Biochemist: What surface does this 64-residue minibinder cover on its target, a 3D domain-containing protein from the Patescibacteria group?

The target is: MPPTPKPDWKWQVRVPITAYNSDPWQTDDTPFITASGTHVRDGIVAANFLPIGTKVRIPALFGDKEFVVEDRMNARYAQAMDIWMEDRQAARQFGRKHALVEVY

The starting binder is: HLMKKMMKLQEEEMEMSKFYAEAADEIAKENGLSKKEKQEALNMMLAGMNEAYGVEFAKLLAAQ

A model of the two together, with the target as the first chain:
């Protein structure tokens, strides 16, 4: 049986999606602390075009997985999203993909 | 000079707000948003932009 549909998102938008990892070997940075001051964890994305705390999903790539905007990119990246991944190789191999992002 | 860098960053922010106004129009079209819903989406994006540029200004000041 298909799962019960979840409540509708507010809107959706197709954006380029990349991935990043915190590098513990870099000096002078706080690689594990997000722009909102929280610790990086699975389910965090970086984006500039949504307020901190915004919930999103990327159904084509991650199904029903819920992400929360808790980090920022350089402000010049307007409609783009960067997914935090604990696995450095997965982050490197993710590449750059365009997908619809559901904004809740 | 700090002043020149700050002016350039402010100019970028102005251009970005124009981009988001245009983006809100496109989002409203593609999602069938009402005028109120379009304004809310724009407000969300502008809030995110303001936070991101706030970080950039803080970084610029710290780098002196």
């Amino acid at each position: 049986m298909p799962p019960t549909p979840k409540p509708d998102w507010k809107w959706q938008v197709r954006v380029p999606i990349t991935a990043y990892n915190s590098d513990p070997w870099q000096t002078d940075d706080t690689p594990f602390i997000t722009a909102s001051g929280t610790h990086v964890r699975d389910g965090i994305v970086a984006a500039n075009f949504l307020p901190i705390g915004t919930k999103v999903r990327i159904p084509a790539l991650f199904g029903d997985k819920e992400f929360v905007v808790e980090d920022r990119m350089n402000a010049r990246y307007a409609q783009a999203m960067d997914i935090w991944m604990e696995d450095r190789q997965a982050a490197r191999q993710f590449g750059r993909k365009h997908a619809l992002v559901e904004v809740y | 000079h700090l002043m020149k860098k700050m002016m350039k960053l402010q100019e970028e922010e102005m251009e970005m707000s124009k981009f988001y106004a245009e983006a809100a129009d496109e989002i409203a079209k593609e999602n069938g948003l009402s005028k109120k819903e379009k304004q809310e989406a724009l407000n969300m994006m502008l809030a995110g932009m303001n936070e991101a540029y706030g970080v950039e200004f803080a970084k610029l000041l710290a780098a002196q």

Structural biologist: Two binder helices lie across the target's strand residues Trp11 to Val13 and the loops carrying Asn48, Phe49, Pro51 and Arg72 to Gln79. The structures are computed, and so is every verdict on binding drawn from them; nothing is measured. Each design is built on the best so far, the reference, and compared with it.

Biochemist: Binder Gly48 grazes target Asn48, Leu50, Pro51 and Arg72, while binder Glu56 rests on target Ala75. How do the replacements G48N and E56L affect recognition?

Structural biologist: Predicted recognition suffers badly, and no reliable complex emerges. The glycine may sit too close to the target to allow a side chain, though either replacement could be responsible.

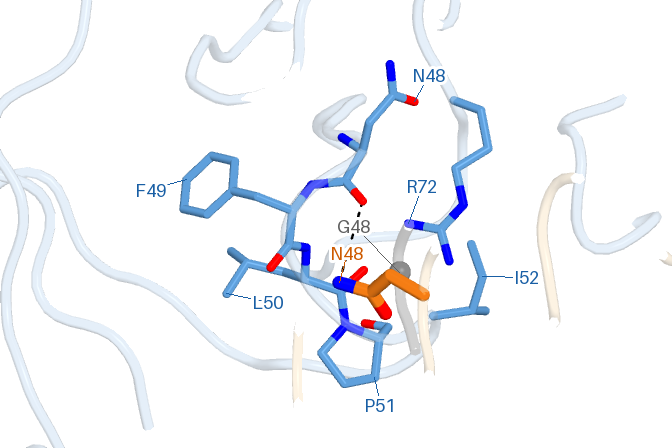
G48N near target Asn48, Pro51 and Arg72, with the old side chain gray, the new one orange and target residues blue. These views use one predicted model apiece and draw its polar contacts as dashes; the text follows the consensus of the predictions, so the two can differ.

Biochemist: Would you expect F19S, N31Y and M45S to loosen the hold? Binder Phe19 meets target Ala78 and Gln79. Binder Asn31 and Met45 flank target Trp11, also reaching its Gln12 backbone and Phe49, respectively.

Structural biologist: Yes, the modelled hold loosens greatly, leaving the binder's position uncertain. Two serines probably remove too much nonpolar surface.

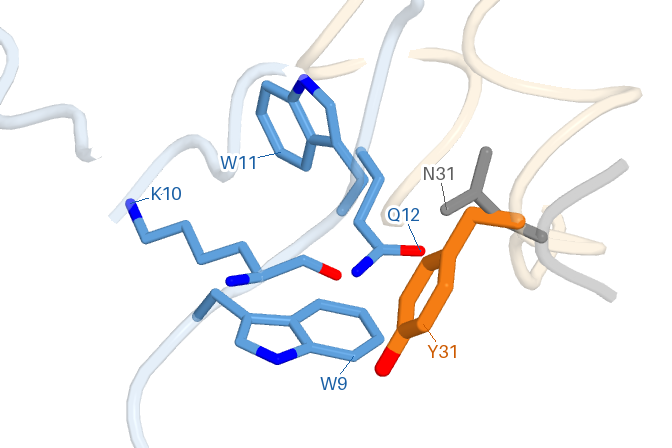
N31Y beside target Trp11 and Gln12.

Biochemist: Assume N31Q and A41L are introduced. Both original residues touch target Trp11, and the asparagine hydrogen-bonds to the target's Gln12 backbone. Is binding predicted to drop?

Structural biologist: Yes, it's predicted to drop, with no dependable placement. Glutamine's extra carbon could misalign the amide, and leucine could crowd the tryptophan.

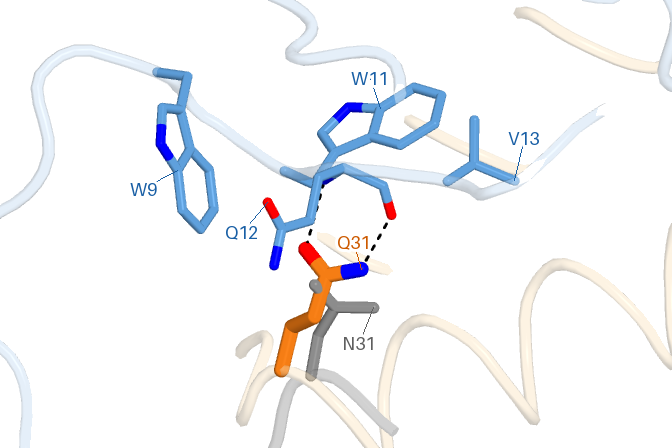
N31Q with target Trp11, Gln12 and Val13.

Biochemist: Binder Met44 lies against target Trp11 and Pro51, and binder Gly48 skims that proline's loop. Could M44E and G48A boost binding?

Structural biologist: No, computed binding falls, and the arrangement is unresolved. Burying a carboxylate between nonpolar rings is probably costly, and even alanine's methyl may be unwelcome.

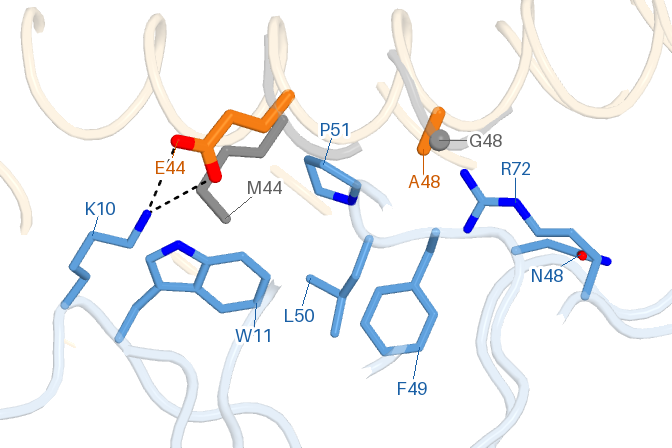
M44E and G48A near target Trp11, Phe49 and Pro51.

Biochemist: Binder Ala41 touches target Trp11, and binder Glu51 forms a salt bridge with target Arg72. What do A41R and E51K do to recognition?

Structural biologist: It suffers severely in the prediction, which finds no convincing fit. Lysine would turn attraction into repulsion, while arginine may be too large for the alanine's space.

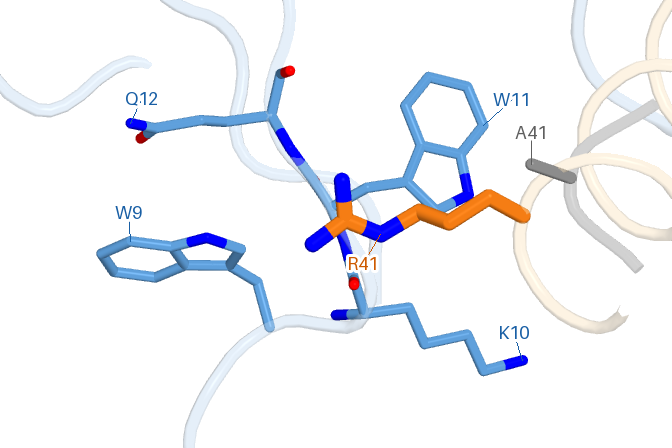
A41R, overlaid on the reference pose, near target Trp9 and Trp11.

Biochemist: Would A47L, E51Y and E56H loosen the hold? The alanine brushes target Pro51, and the glutamates meet target Arg72 and Ala75, respectively.

Structural biologist: Yes, it's expected to loosen. Binder Leu47 settles onto target Pro51, and binder Tyr51 hydrogen-bonds to the target's Ala35 backbone. But the salt bridge goes and packing fades at target Ala75 and Arg76, which may outweigh those gains.

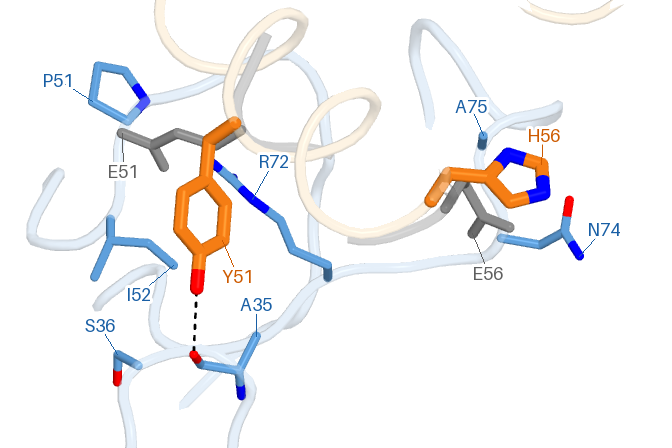
E51Y and E56H with target Ala35, Arg72 and Ala75.

Biochemist: Suppose E51W removes that bridge, and A52T replaces an alanine lying against target Asn48 and Ala75. Does predicted binding drop?

Structural biologist: No, it's predicted to stay about level, so the reference is unchanged. Binder Trp51 covers target Ala35 and Arg72, and binder Thr52 hydrogen-bonds to that arginine. These contacts may offset the lost charge pair.

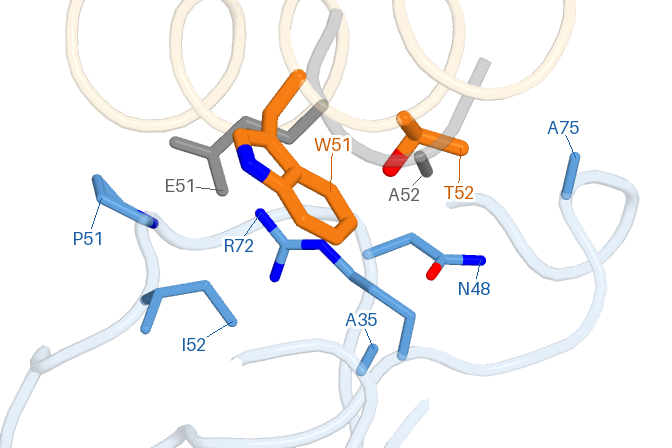
A52T and E51W among target Ala35, Asn48, Arg72 and Ala75.

Biochemist: Could A23L and N50K boost binding? Binder Ala23 only just reaches target Gln79, and binder Asn50 has no consistent partner.

Structural biologist: No, modelled binding stays roughly level, and neither is kept. Leucine leans on target Gln79, lysine finds no partner, and binder Glu56 leaves target Ala75. The added packing seems to bring little overall.

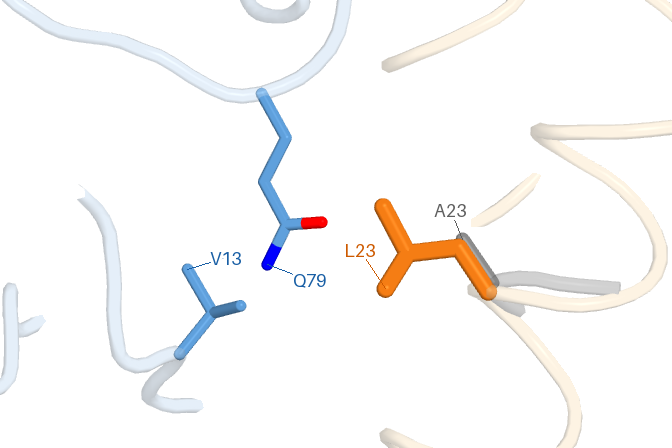
A23L with target Val13 and Gln79.

Biochemist: How does recognition respond to A41I and A52D, replacing the alanine on target Trp11 and the one on target Asn48 and Ala75?

Structural biologist: Predicted recognition deteriorates sharply, without a trustworthy complex. Branched isoleucine may crowd the ring, and aspartate may pay heavily for shedding water, despite the nearby target Arg72.

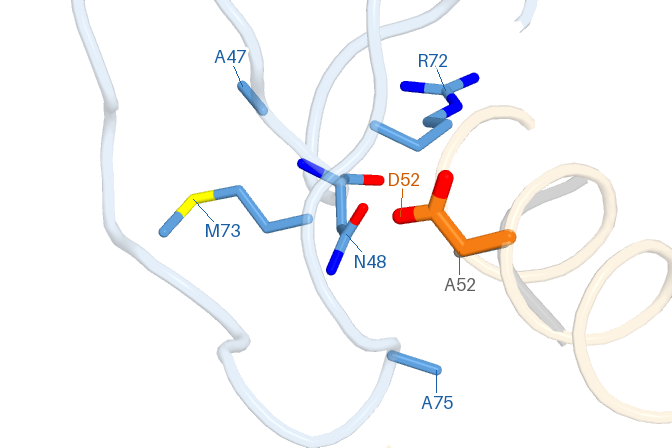
A52D, overlaid on the reference pose, near target Asn48, Arg72 and Ala75.

Biochemist: Binder Asn31 and Leu33 border target Trp11, and binder Gly48 sits by target Pro51. Would N31H, L33K and G48L loosen the hold?

Structural biologist: Yes, the computed hold is far looser, with no settled orientation. Leucine may not fit the glycine's space, and the other replacements could disrupt the tryptophan's surroundings.

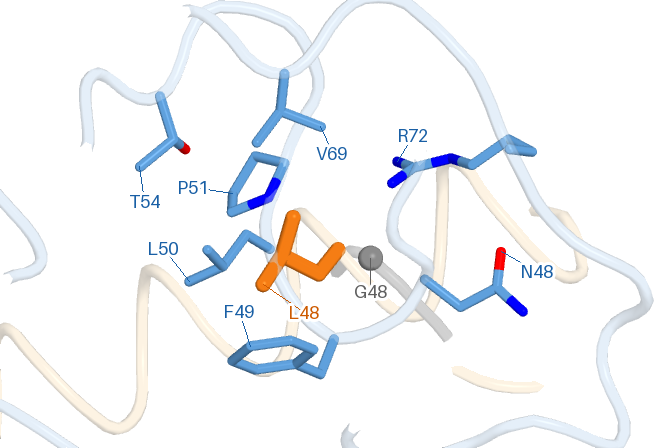
G48L, overlaid on the reference pose, near target Leu50, Pro51 and Arg72.

Biochemist: Take F19H and A47K. The phenylalanine rests on target Ala78 and Gln79, and the alanine scarcely meets target Pro51. Is binding predicted to drop?

Structural biologist: No, it's predicted to rise greatly, and this design becomes the reference. Binder His19 stays on target Ala78 and hydrogen-bonds to Gln79, while binder Lys47 lies against target Pro51. Binder Met44 also reaches target Val103, and binder Glu51 bonds to the target's Ile52 backbone, though binder Tyr20 loses its bond to the target's Ala78 backbone. A polar ring plausibly suits the glutamine, and lysine's carbon chain the proline, but their contributions can't be separated.

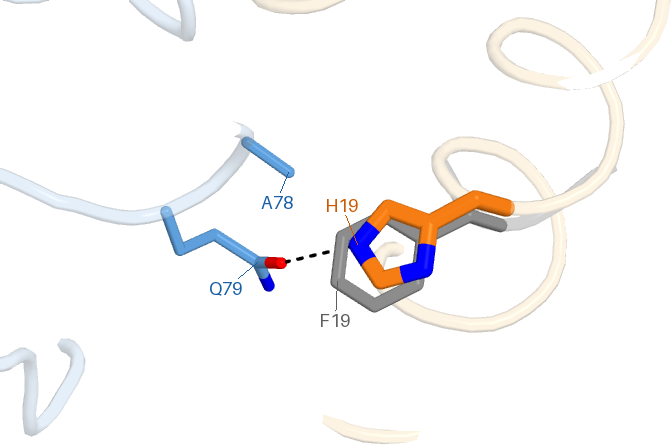
F19H beside target Ala78 and Gln79.

Biochemist: Could I27W, G48W and A52F boost binding? The isoleucine touches target Trp11 and Val13, and both small residues face the target's Asn48 loop.

Structural biologist: No, expected binding falls steeply, and the binder can't be placed reliably. Three large rings probably hold the helices off the surface.

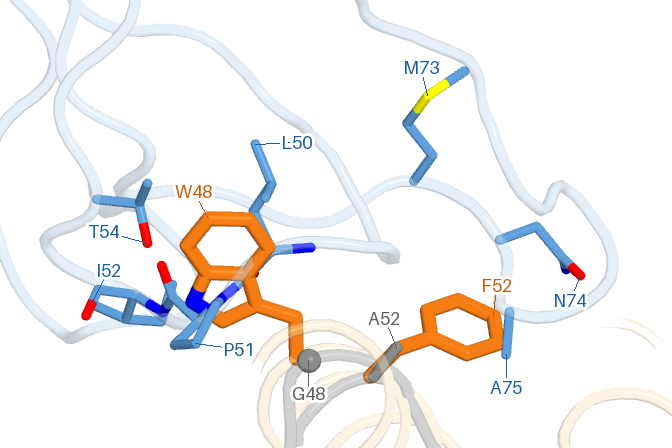
G48W and A52F, overlaid on the reference pose, near target Pro51 and Ala75.

Biochemist: Binder His19 bonds to target Gln79, and binder Leu33 contacts target Trp11. What is the effect of H19Q and L33I on recognition?

Structural biologist: Modelled recognition suffers greatly. Glutamine loses the bond and merely brushes target Ala78, while isoleucine leaves the tryptophan and grazes target Lys10. Shape apparently matters even when polarity is similar.

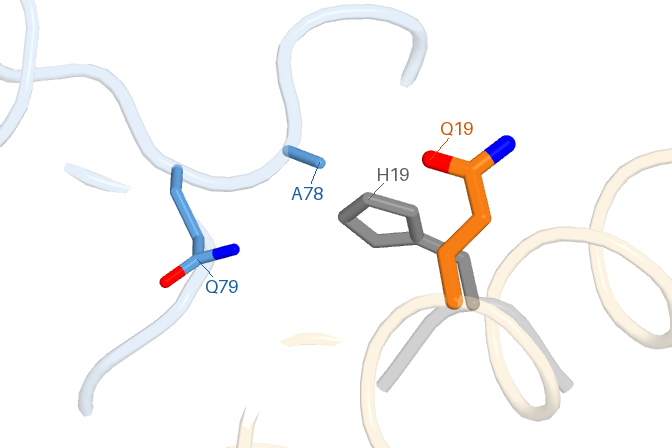
H19Q beside target Ala78 and Gln79.

Biochemist: Would M45V, E51Y and Y53M loosen the hold? The methionine spans target Trp11 and Phe49, the glutamate pairs with target Arg72, and the tyrosine covers target Ala75.

Structural biologist: Yes, the predicted hold loosens a great deal. Binder Val45 keeps only target Phe49, binder Tyr51 reaches target Ala35 but gives up the salt bridge, and binder Met53 hardly meets target Ala75. Binder His19 also loses its contacts, suggesting that the interface shifts.

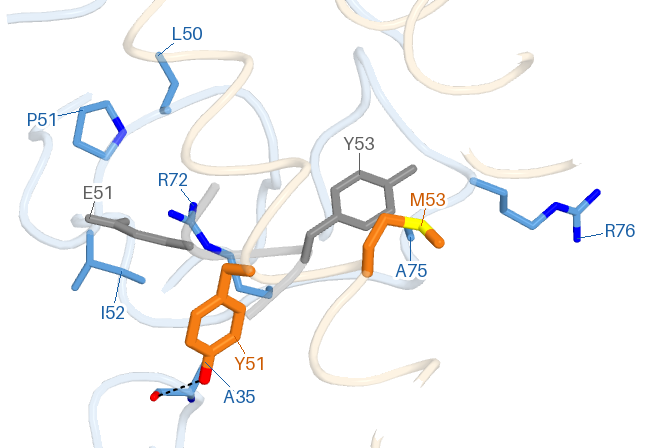
E51Y and Y53M with target Ala35, Arg72 and Ala75.

Biochemist: Assume M45V comes with Y53D instead, again replacing residues on target Trp11, Phe49 and Ala75. Does binding drop?

Structural biologist: Yes, a large drop is predicted, with no clear binding mode. Valine is probably too short to span both rings, and aspartate offers the alanine little nonpolar surface.

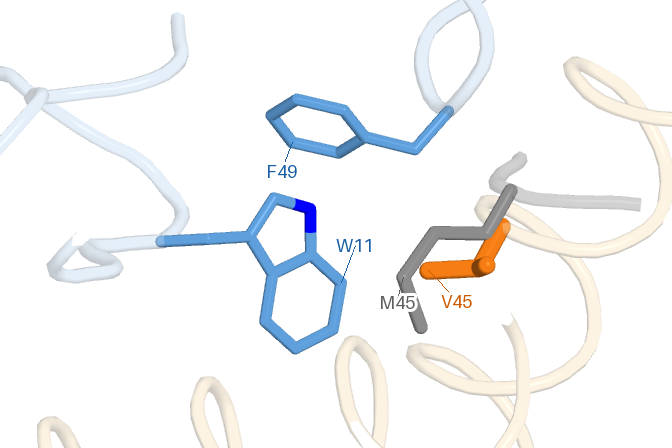
M45V with target Trp11 and Phe49.

Biochemist: Could A23K, I27A and K47T boost binding? In that order, the original residues graze target Gln79, cover Trp11 and Val13, and rest on Pro51.

Structural biologist: No, computed binding weakens. Binder Lys23 meets target Gln79 and binder Thr47 keeps the proline, but binder Ala27 reaches nothing consistently. Binder His19 disengages too, and binder Met45 leaves target Phe49. Alanine likely leaves a gap, and the new lysine may displace the histidine.

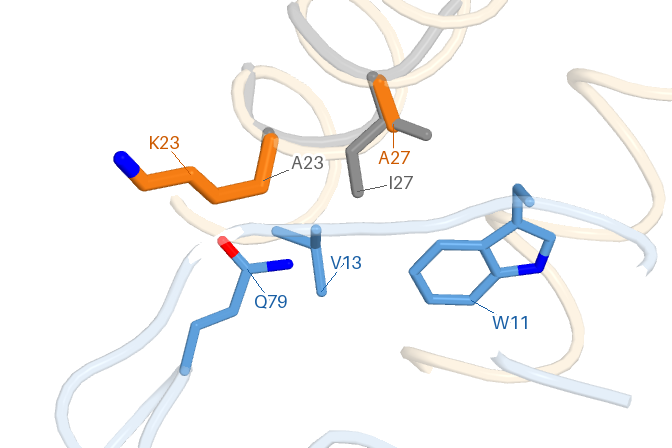
I27A and A23K with target Trp11, Val13 and Gln79.

Biochemist: How do E22K, A52T and V55L affect recognition? The glutamate has no regular partner, the alanine touches target Asn48 and Ala75, and the valine skims target Ala35 and Arg72.

Structural biologist: Predicted recognition improves, making this design the reference. Binder Thr52 keeps the packing and hydrogen-bonds to target Arg72 and the Asn48 backbone. Binder Leu55 lies along that arginine, while binder Lys22 stays free. Elsewhere on the binder, Tyr20 regains its backbone bond, Met49 and Glu56 lose theirs, and Tyr53 leaves target Ala75. Fuller contact around the arginine may explain the gain.

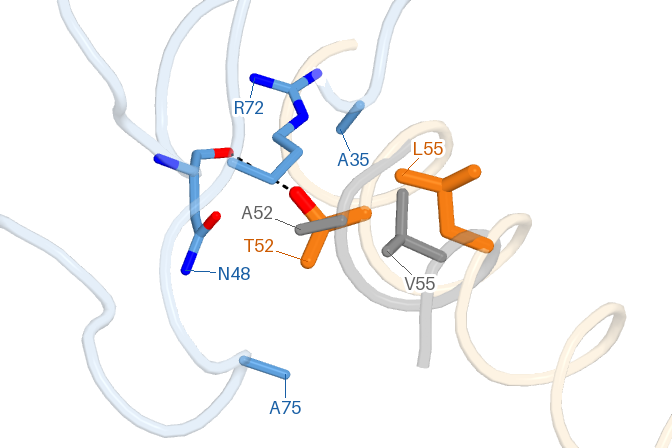
A52T and V55L among target Ala35, Asn48, Arg72 and Ala75.

Biochemist: Would M16V, H19F and T52S loosen the hold? The methionine and histidine share target Ala78, the histidine bonds to target Gln79, and the threonine meets target Asn48, Arg72 and Ala75.

Structural biologist: Yes, the modelled hold loosens. Valine hardly reaches target Ala78, and phenylalanine packs without the hydrogen bond. Serine keeps both of threonine's bonds but loses target Ala75, presumably for want of a methyl. Any of these losses could contribute.

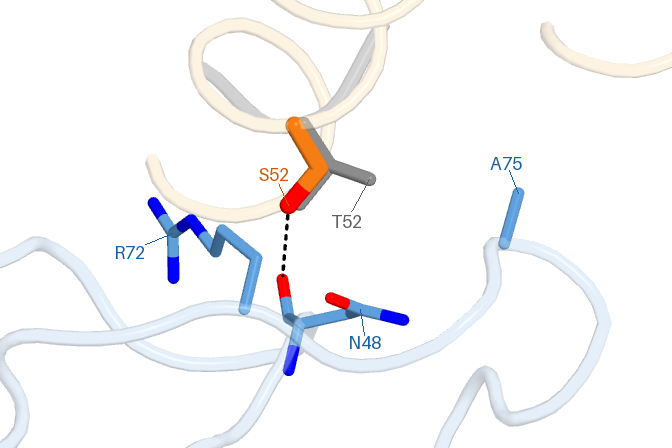
T52S with target Asn48, Arg72 and Ala75.

Biochemist: Suppose I27R, M44T and T52M are introduced. The isoleucine and methionine border target Trp11, and the threonine bonds to target Asn48 and Arg72. Is binding predicted to drop?

Structural biologist: Yes, it's predicted to drop sharply, and no credible complex appears. A charge and a shortened side chain probably spoil the nonpolar cluster, while methionine lacks threonine's hydroxyl.

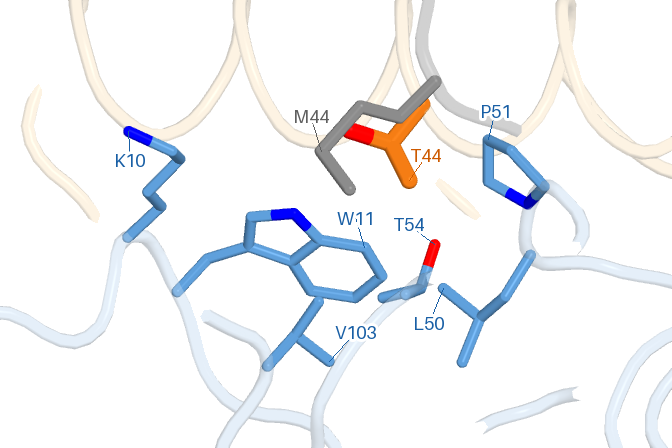
M44T near target Trp11, Pro51 and Val103.

Biochemist: Which design comes out best overall?

Structural biologist: The one carrying F19H, E22K, A47K, A52T and V55L. It is predicted to bind far better than the start, with a confidently modelled interface.

Its sequence is: HLMKKMMKLQEEEMEMSKHYAKAADEIAKENGLSKKEKQEALNMMLKGMNETYGLEFAKLLAAQ

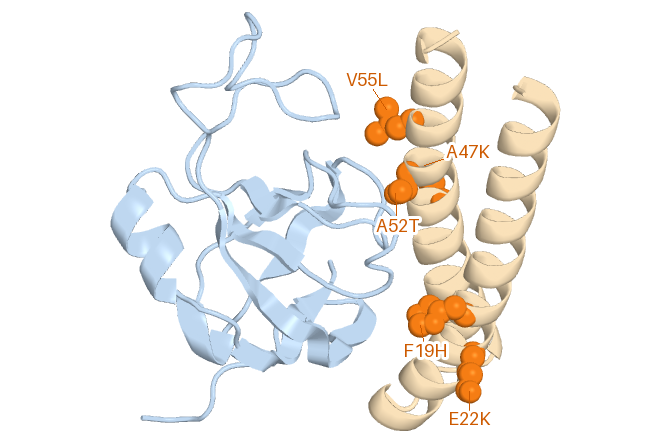
The whole final complex, with the target pale blue, the binder pale orange and side chains that differ from the start as orange spheres.

Biochemist: So what does this target want from a binder?

Structural biologist: The replacements all come in groups, so individual preferences are inferences. The predictions favor enclosing target Trp11 with binder Ile27, Leu33, Met44 and Met45, alongside a small Ala41 and an Asn31 that bonds to the strand's backbone. They favor glycine at binder position 48, a side chain at 47 long enough to lie on target Pro51, and a hydrogen-bonding ring at 19 for target Ala78 and Gln79, supported by binder Met16 and Tyr20.

Around target Arg72, they favor the binder's Glu51 for charge, Thr52 for its hydroxyl and methyl, and Leu55 for packing, although tryptophan at 51 is tolerated alongside the threonine. They argue against bulk at binder positions 41, 48 and 52, positive charge at 51, and charged or shortened side chains in the cluster around target Trp11.